User: The target is a DUF1795 domain-containing protein from Enterobacteriaceae.

Target sequence: MNLFPVSDSNESELTFVVSRASANADDKVHAVAARIVREMETSLPEFRLESTEMTVIDGEPAVDMFYQYMEDNTPVFQRQTVILINDAQEGKKMVSYIGTCIGEFLDSHHWQYQEIMQSIKFHRQRKSA

Starting minibinder: MSLEELVKKAEELIRQLEKVDKPNFKLIAKFHRIYAELYKRLMGGSKGGYVIVKFVLPTEPKEQVKALREIIREVLQ

Computed backbone of the complex, before any changes:
Amino acid sequence: MNLFPVSDSNESELTFVVSRASANADDKVHAVAARIVREMETSLPEFRLESTEMTVIDGEPAVDMFYQYMEDNTPVFQRQTVILINDAQEGKKMVSYIGTCIGEFLDSHHWQYQEIMQSIKFHRQRKSA
Amino acid sequence: MSLEELVKKAEELIRQLEKVDKPNFKLIAKFHRIYAELYKRLMGGSKGGYVIVKFVLPTEPKEQVKALREIIREVLQ
């Protein structure tokens, strides 16, 4: 599949990735999310934030964001859920769950994203429950 | 797009990543898309109209380069 919606399918497909980065011990998820939005606004062409929402994933506070930006005259839509976790060996980490659709992001893609998110579990949270 | 073209795009991204010291959101976005396409090829296509990359992807440029080189090797086997 090309980086643009030129596949032989009639509909953009959702691509889901997980990203992990270091976080500061005193970070709070709403502040981290705000920093990410600021960096996207300065880095991504024609960035437009559509919505943000505080939510909870497996008992942890999280921020769910939906936005778009332009790449080669084609809109790229992303939904990203940011959570902070504490790793006993690595300290505080930022985990981002990112769903991407090129050209459009339909209600069916939001549904797919939510199903994937519901299926995700953290070993550390299971151990404490 | 052919596998050869996808690999060339991945190699171009590697050269771009080797020139930066800090995470760059534009290059991260390219990394996610190119890696996911290589992953899709490795797994034999998408399942149910979507692709889930089962590996946690790095944000640091050096680690992104390592990840790209690794998946290119696996796809070309």

All structures and binding effects here are predicted from modelled interfaces, not measured.

Binder H32, in helix 2, rests against target V17. How would you characterise the impact of H32Y on the bound state?

Expert: The bound state is predicted to be strongly destabilised. No reliable pose emerges, though tyrosine may simply be too large for this spot.

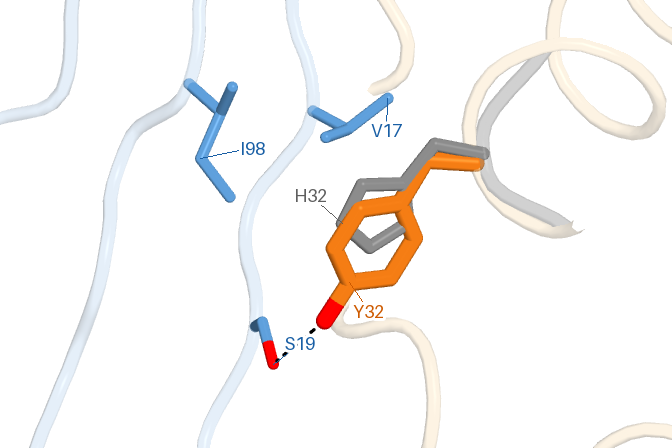
H32Y near target V17, S19 and I98, with the old side chain gray, the new one orange and target residues blue. These views use one predicted model apiece and draw its polar contacts as dashes; the text follows the consensus of the predictions, so the two can differ.

User: Binder K40, in helix 2, forms a salt bridge with target E13. Does K40R improve binding, or is it a liability?

Expert: It's a major predicted liability. The binder cannot be placed with confidence, so the cause is unclear, but keeping the positive charge is apparently not enough.

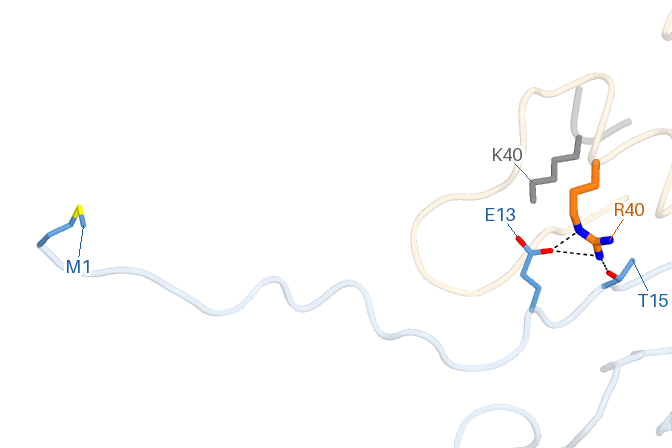
K40R with target M1, E13 and T15.

User: Binder loop residue V56 lies against target V18 and R20. Does V56Q impair binding?

Expert: Yes, predicted binding is impaired. The pose is uncertain; a flexible, polar glutamine may substitute poorly for valine's compact hydrophobic surface.

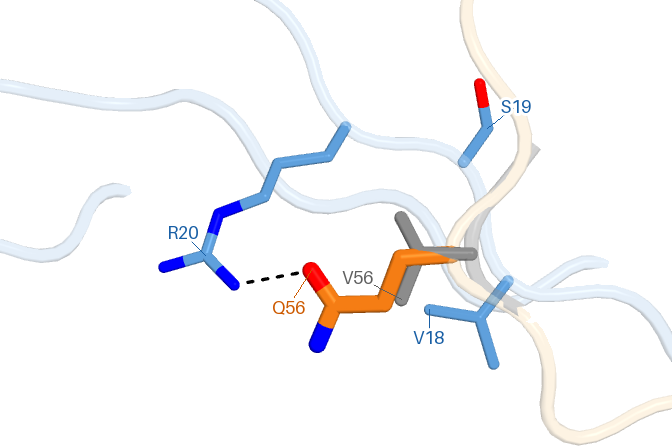
V56Q with target V18, S19 and R20.

User: Binder A36, in helix 2, just grazes target T15. Would A36Y bind weaker than the current lead, or stronger?

Expert: Much weaker, the predictions suggest. There is no dependable pose, but the helix may pass too close to the target strand to admit a ring.

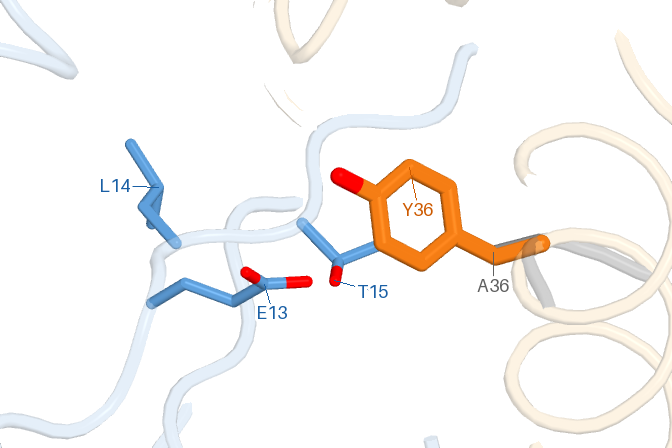
A36Y laid onto the earlier design's pose, with target E13, L14 and T15.

User: Binder loop residue T59 contacts target A21. What does T59L do to the bound state?

Expert: The modelled bound state is destabilised. Without a trustworthy pose, the contacts offer no explanation.

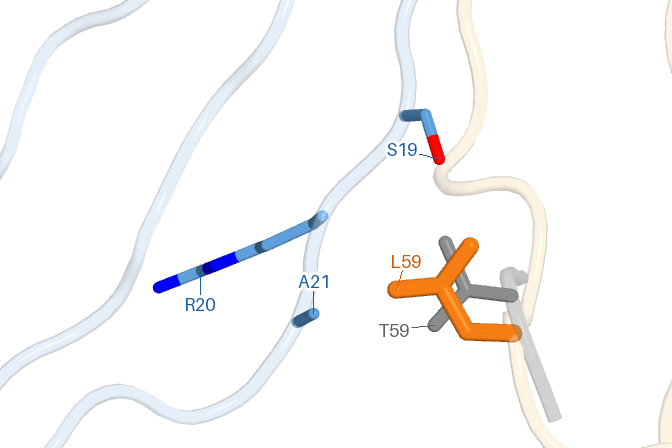
T59L with target S19, R20 and A21.

User: Binder loop residue G48 only brushes target Q112. Is G48S an improvement or a liability?

Expert: A predicted liability, so the starting design remains the current lead. The variant's placement is unresolved; perhaps the loop needs a backbone shape that glycine adopts more easily.

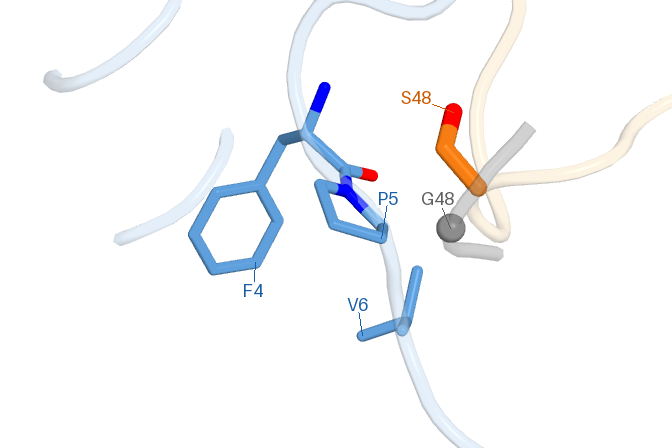
G48S with target F4, P5 and V6.

User: Binder F25, in helix 2, sits against I36, E39 and M40 on a target helix. Does F25Y impair binding?

Expert: No, it greatly improves predicted binding, and this variant becomes the current lead. Y25 touches the same residues, so the contacts alone don't explain the gain. Its hydroxyl may suit the polar surroundings of target E39 while the ring still covers the hydrophobic patch.

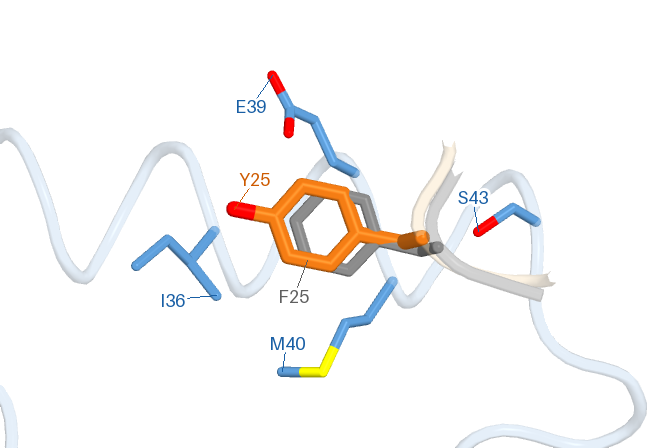
F25Y with target I36, E39, M40 and S43.

User: Binder loop residue F55 makes only glancing contact with target V18. Would F55V bind weaker than the current lead, or stronger?

Expert: Stronger, by prediction, and F55V is carried forward with F25Y. V55 has just as little contact. Removing a large ring that contributes little packing may help the loop settle.

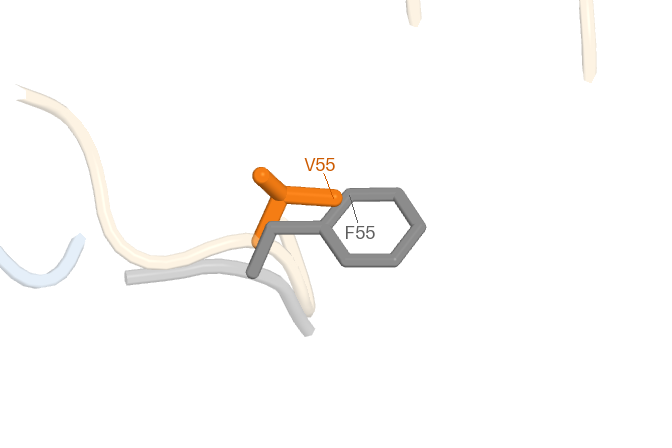
F55V, with no target residue close enough to be drawn.

User: Binder Y25 now covers target I36, E39 and M40. How does Y25R affect the bound state?

Expert: Its computed stability is essentially unaltered, so Y25 stays. Arginine keeps that packing and adds a salt bridge to target E39. Both residues combine a nonpolar stretch with a polar tip, which may be their advantage over phenylalanine.

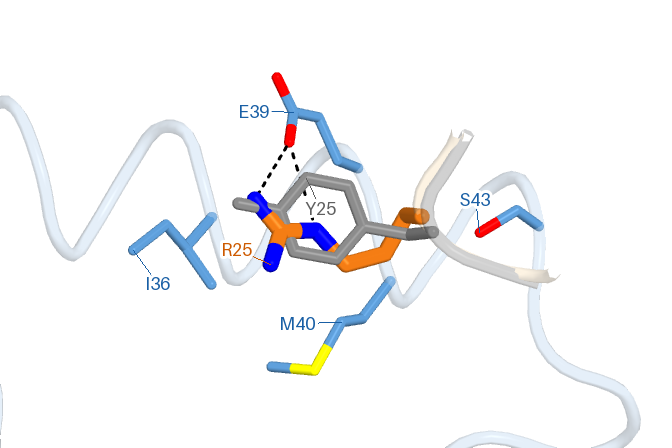
Y25R with target I36, E39, M40 and S43.

User: Binder K26, in helix 2, skims target S43 and L44. Does K26R help, or is it a liability?

Expert: Neither; it's predicted to be neutral, and K26 stays. Arginine reaches target P45, but that contact is probably too peripheral to matter.

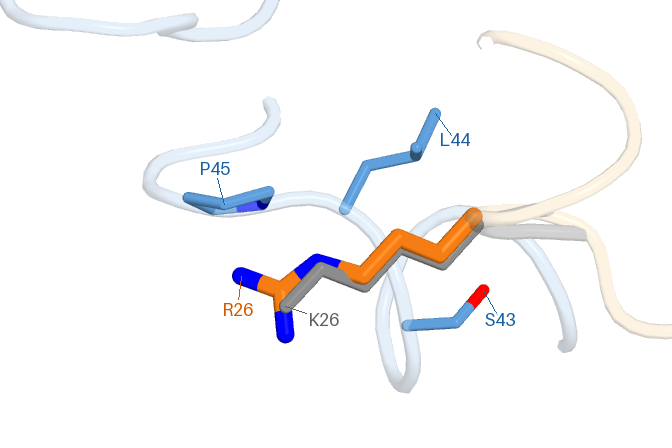
K26R with target S43, L44 and P45.

User: Binder loop residue L57 leans on target V17 and makes backbone hydrogen bonds with target V18 and R20. Does L57F impair binding?

Expert: Yes, modelled binding is severely impaired. F57 contacts target V17 and S19 but loses those hydrogen bonds. Binder I52, V56 and T59 also lose their packing against target F16, V18 and A21, respectively, although binder G49 gains a backbone hydrogen bond with target L14. The ring probably pries the loop away from the target strand.

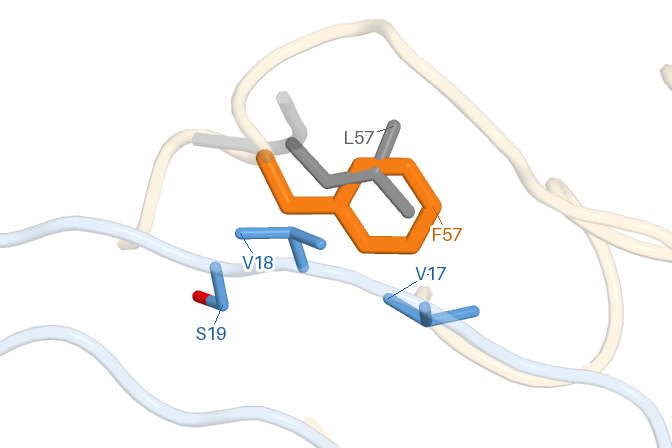
L57F with target V17, V18 and S19.

User: Binder A29, in helix 2, scarcely reaches target L44 and Y69. Would A29F bind weaker than the current lead, or stronger?

Expert: It is expected to bind more strongly, and A29F joins the current lead. F29 nestles against target M40, L44, Y69 and Q78, while binder V51 gains contact with target E13. The ring likely fills a hollow between the target's helix and sheet that alanine leaves vacant.

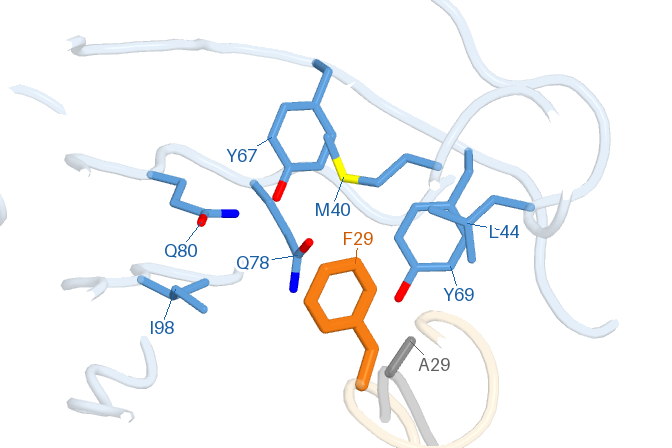
A29F with target M40, L44, Y67, Y69, Q78, Q80 and I98.

User: With binder F29 seated against target M40, L44, Y69 and Q78, what is the impact of F29S on the bound state?

Expert: It is destabilised in the prediction, so F29 stays. Serine only grazes target L44 and Y69, and binder R33 loses its hydrogen bond to target Y69. Like alanine, serine seems too small to fill the hollow.

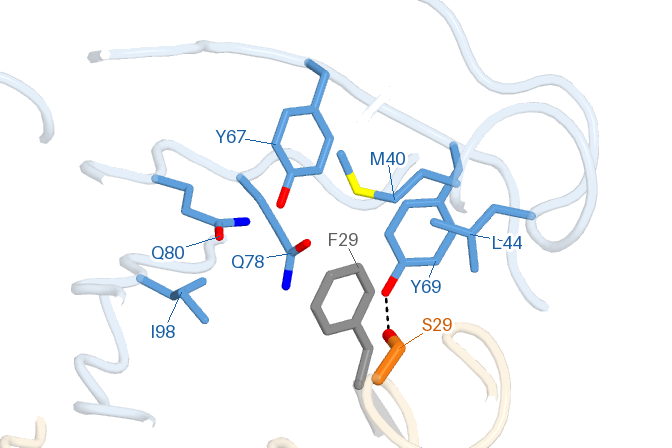
F29S with target M40, L44, Y67, Y69, Q78, Q80 and I98.

User: Binder V55 lightly touches target V18. Does V55P improve binding, or is it a liability?

Expert: Neither; the computed effect is neutral, and V55 stays. Proline also hardly contacts target V18, consistent with this position preferring a compact residue to phenylalanine.

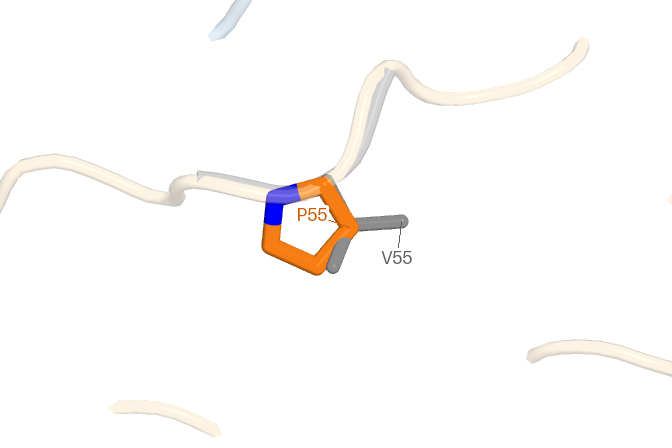
V55P, with no target residue near enough to be shown.

User: Binder loop residue V53 packs against target V17 and shares a backbone hydrogen bond with target F16. Does V53F impair binding?

Expert: Yes, predicted binding falls sharply. The pose shifts, and F53 trades those contacts for packing against target F4 and V18. Binder S46 loses its hydrogen bond to target E13, and binder Y50 leaves target L14 and Q112. The ring probably cannot fit without displacing the loop.

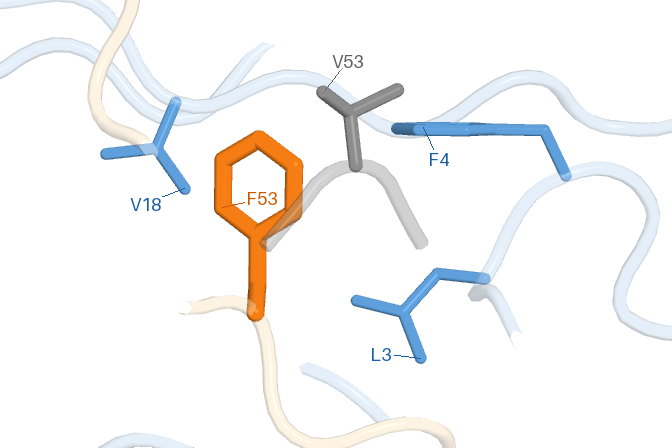
V53F with target L3, F4 and V18, the old binder laid onto the new pose.

User: Binder H32 still rests on target V17. Would H32Q bind weaker than the current lead, or stronger?

Expert: Probably neither; the predictions are roughly equal, and H32 stays. Glutamine keeps the contact with target V17, though binder T59 loses its contact with target A21. Given the H32Y result, moderate size seems more important here than a ring.

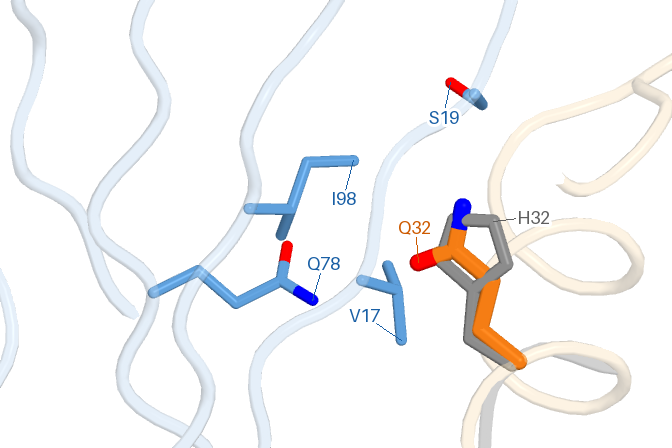
H32Q with target V17, S19, Q78 and I98.

User: Binder loop residue P58 has marginal contact with target R20. How would you characterise the impact of P58D?

Expert: The modelled bound state is about as stable as before, so P58 stays. Aspartate only brushes target R20 and forms no salt bridge, which may be why the opposite charge brings no benefit.

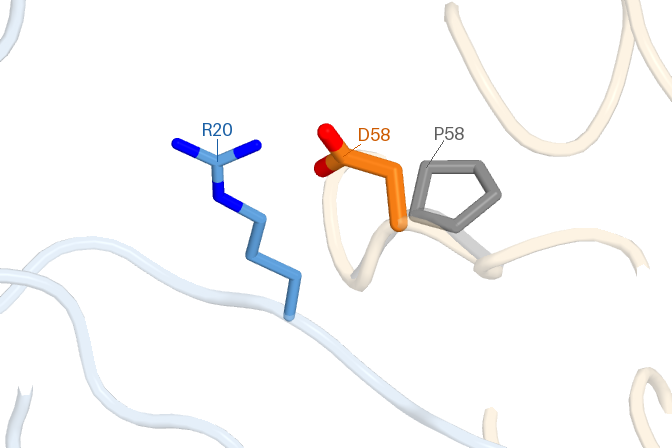
P58D with target R20.

User: Which design is best overall, and what does this target want from a binder?

Expert: The best carries F25Y, A29F and F55V. It has a confidently modelled interface and is predicted to bind far better than the start.

Final sequence: MSLEELVKKAEELIRQLEKVDKPNYKLIFKFHRIYAELYKRLMGGSKGGYVIVKVVLPTEPKEQVKALREIIREVLQ

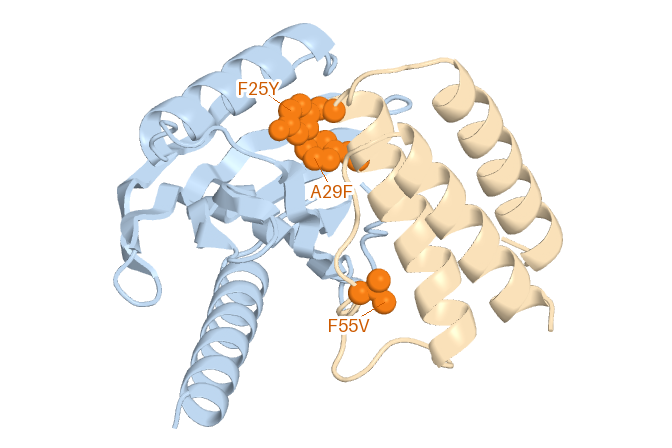
The final complex, with the target pale blue, the binder pale orange and side chains that differ from the start as orange spheres.

The predictions favor a binder that engages the target with both a helix and an extended loop. On binder helix 2, position 25 suits a side chain with a nonpolar body and a polar tip, tyrosine or arginine, over target I36, E39 and M40. Position 29 prefers phenylalanine to a small residue against target M40, L44, Y69 and Q78. Position 32 accepts histidine or glutamine, and position 36 is better left as alanine. Binder K40 pairs with target E13, and binder R33, never varied, engages target Y69 and E71.

In the loop, the predictions favor preserving the backbone hydrogen bonds from binder V51, V53 and L57 to target L14, F16, V18 and R20. Aliphatic side chains suit binder positions 53, 56 and 57, while binder Y50 and I52 add packing. Binder G48 and T59 are worth keeping, position 55 prefers a compact residue, and positions 26 and 58 tolerate the mutations tried.

The mutations to avoid most are tyrosine at binder position 32 or 36, phenylalanine at 53 or 57, and arginine at 40. Added bulk is predicted to help where the target appears to leave room, and to hurt where the binder already lies close along the target strand.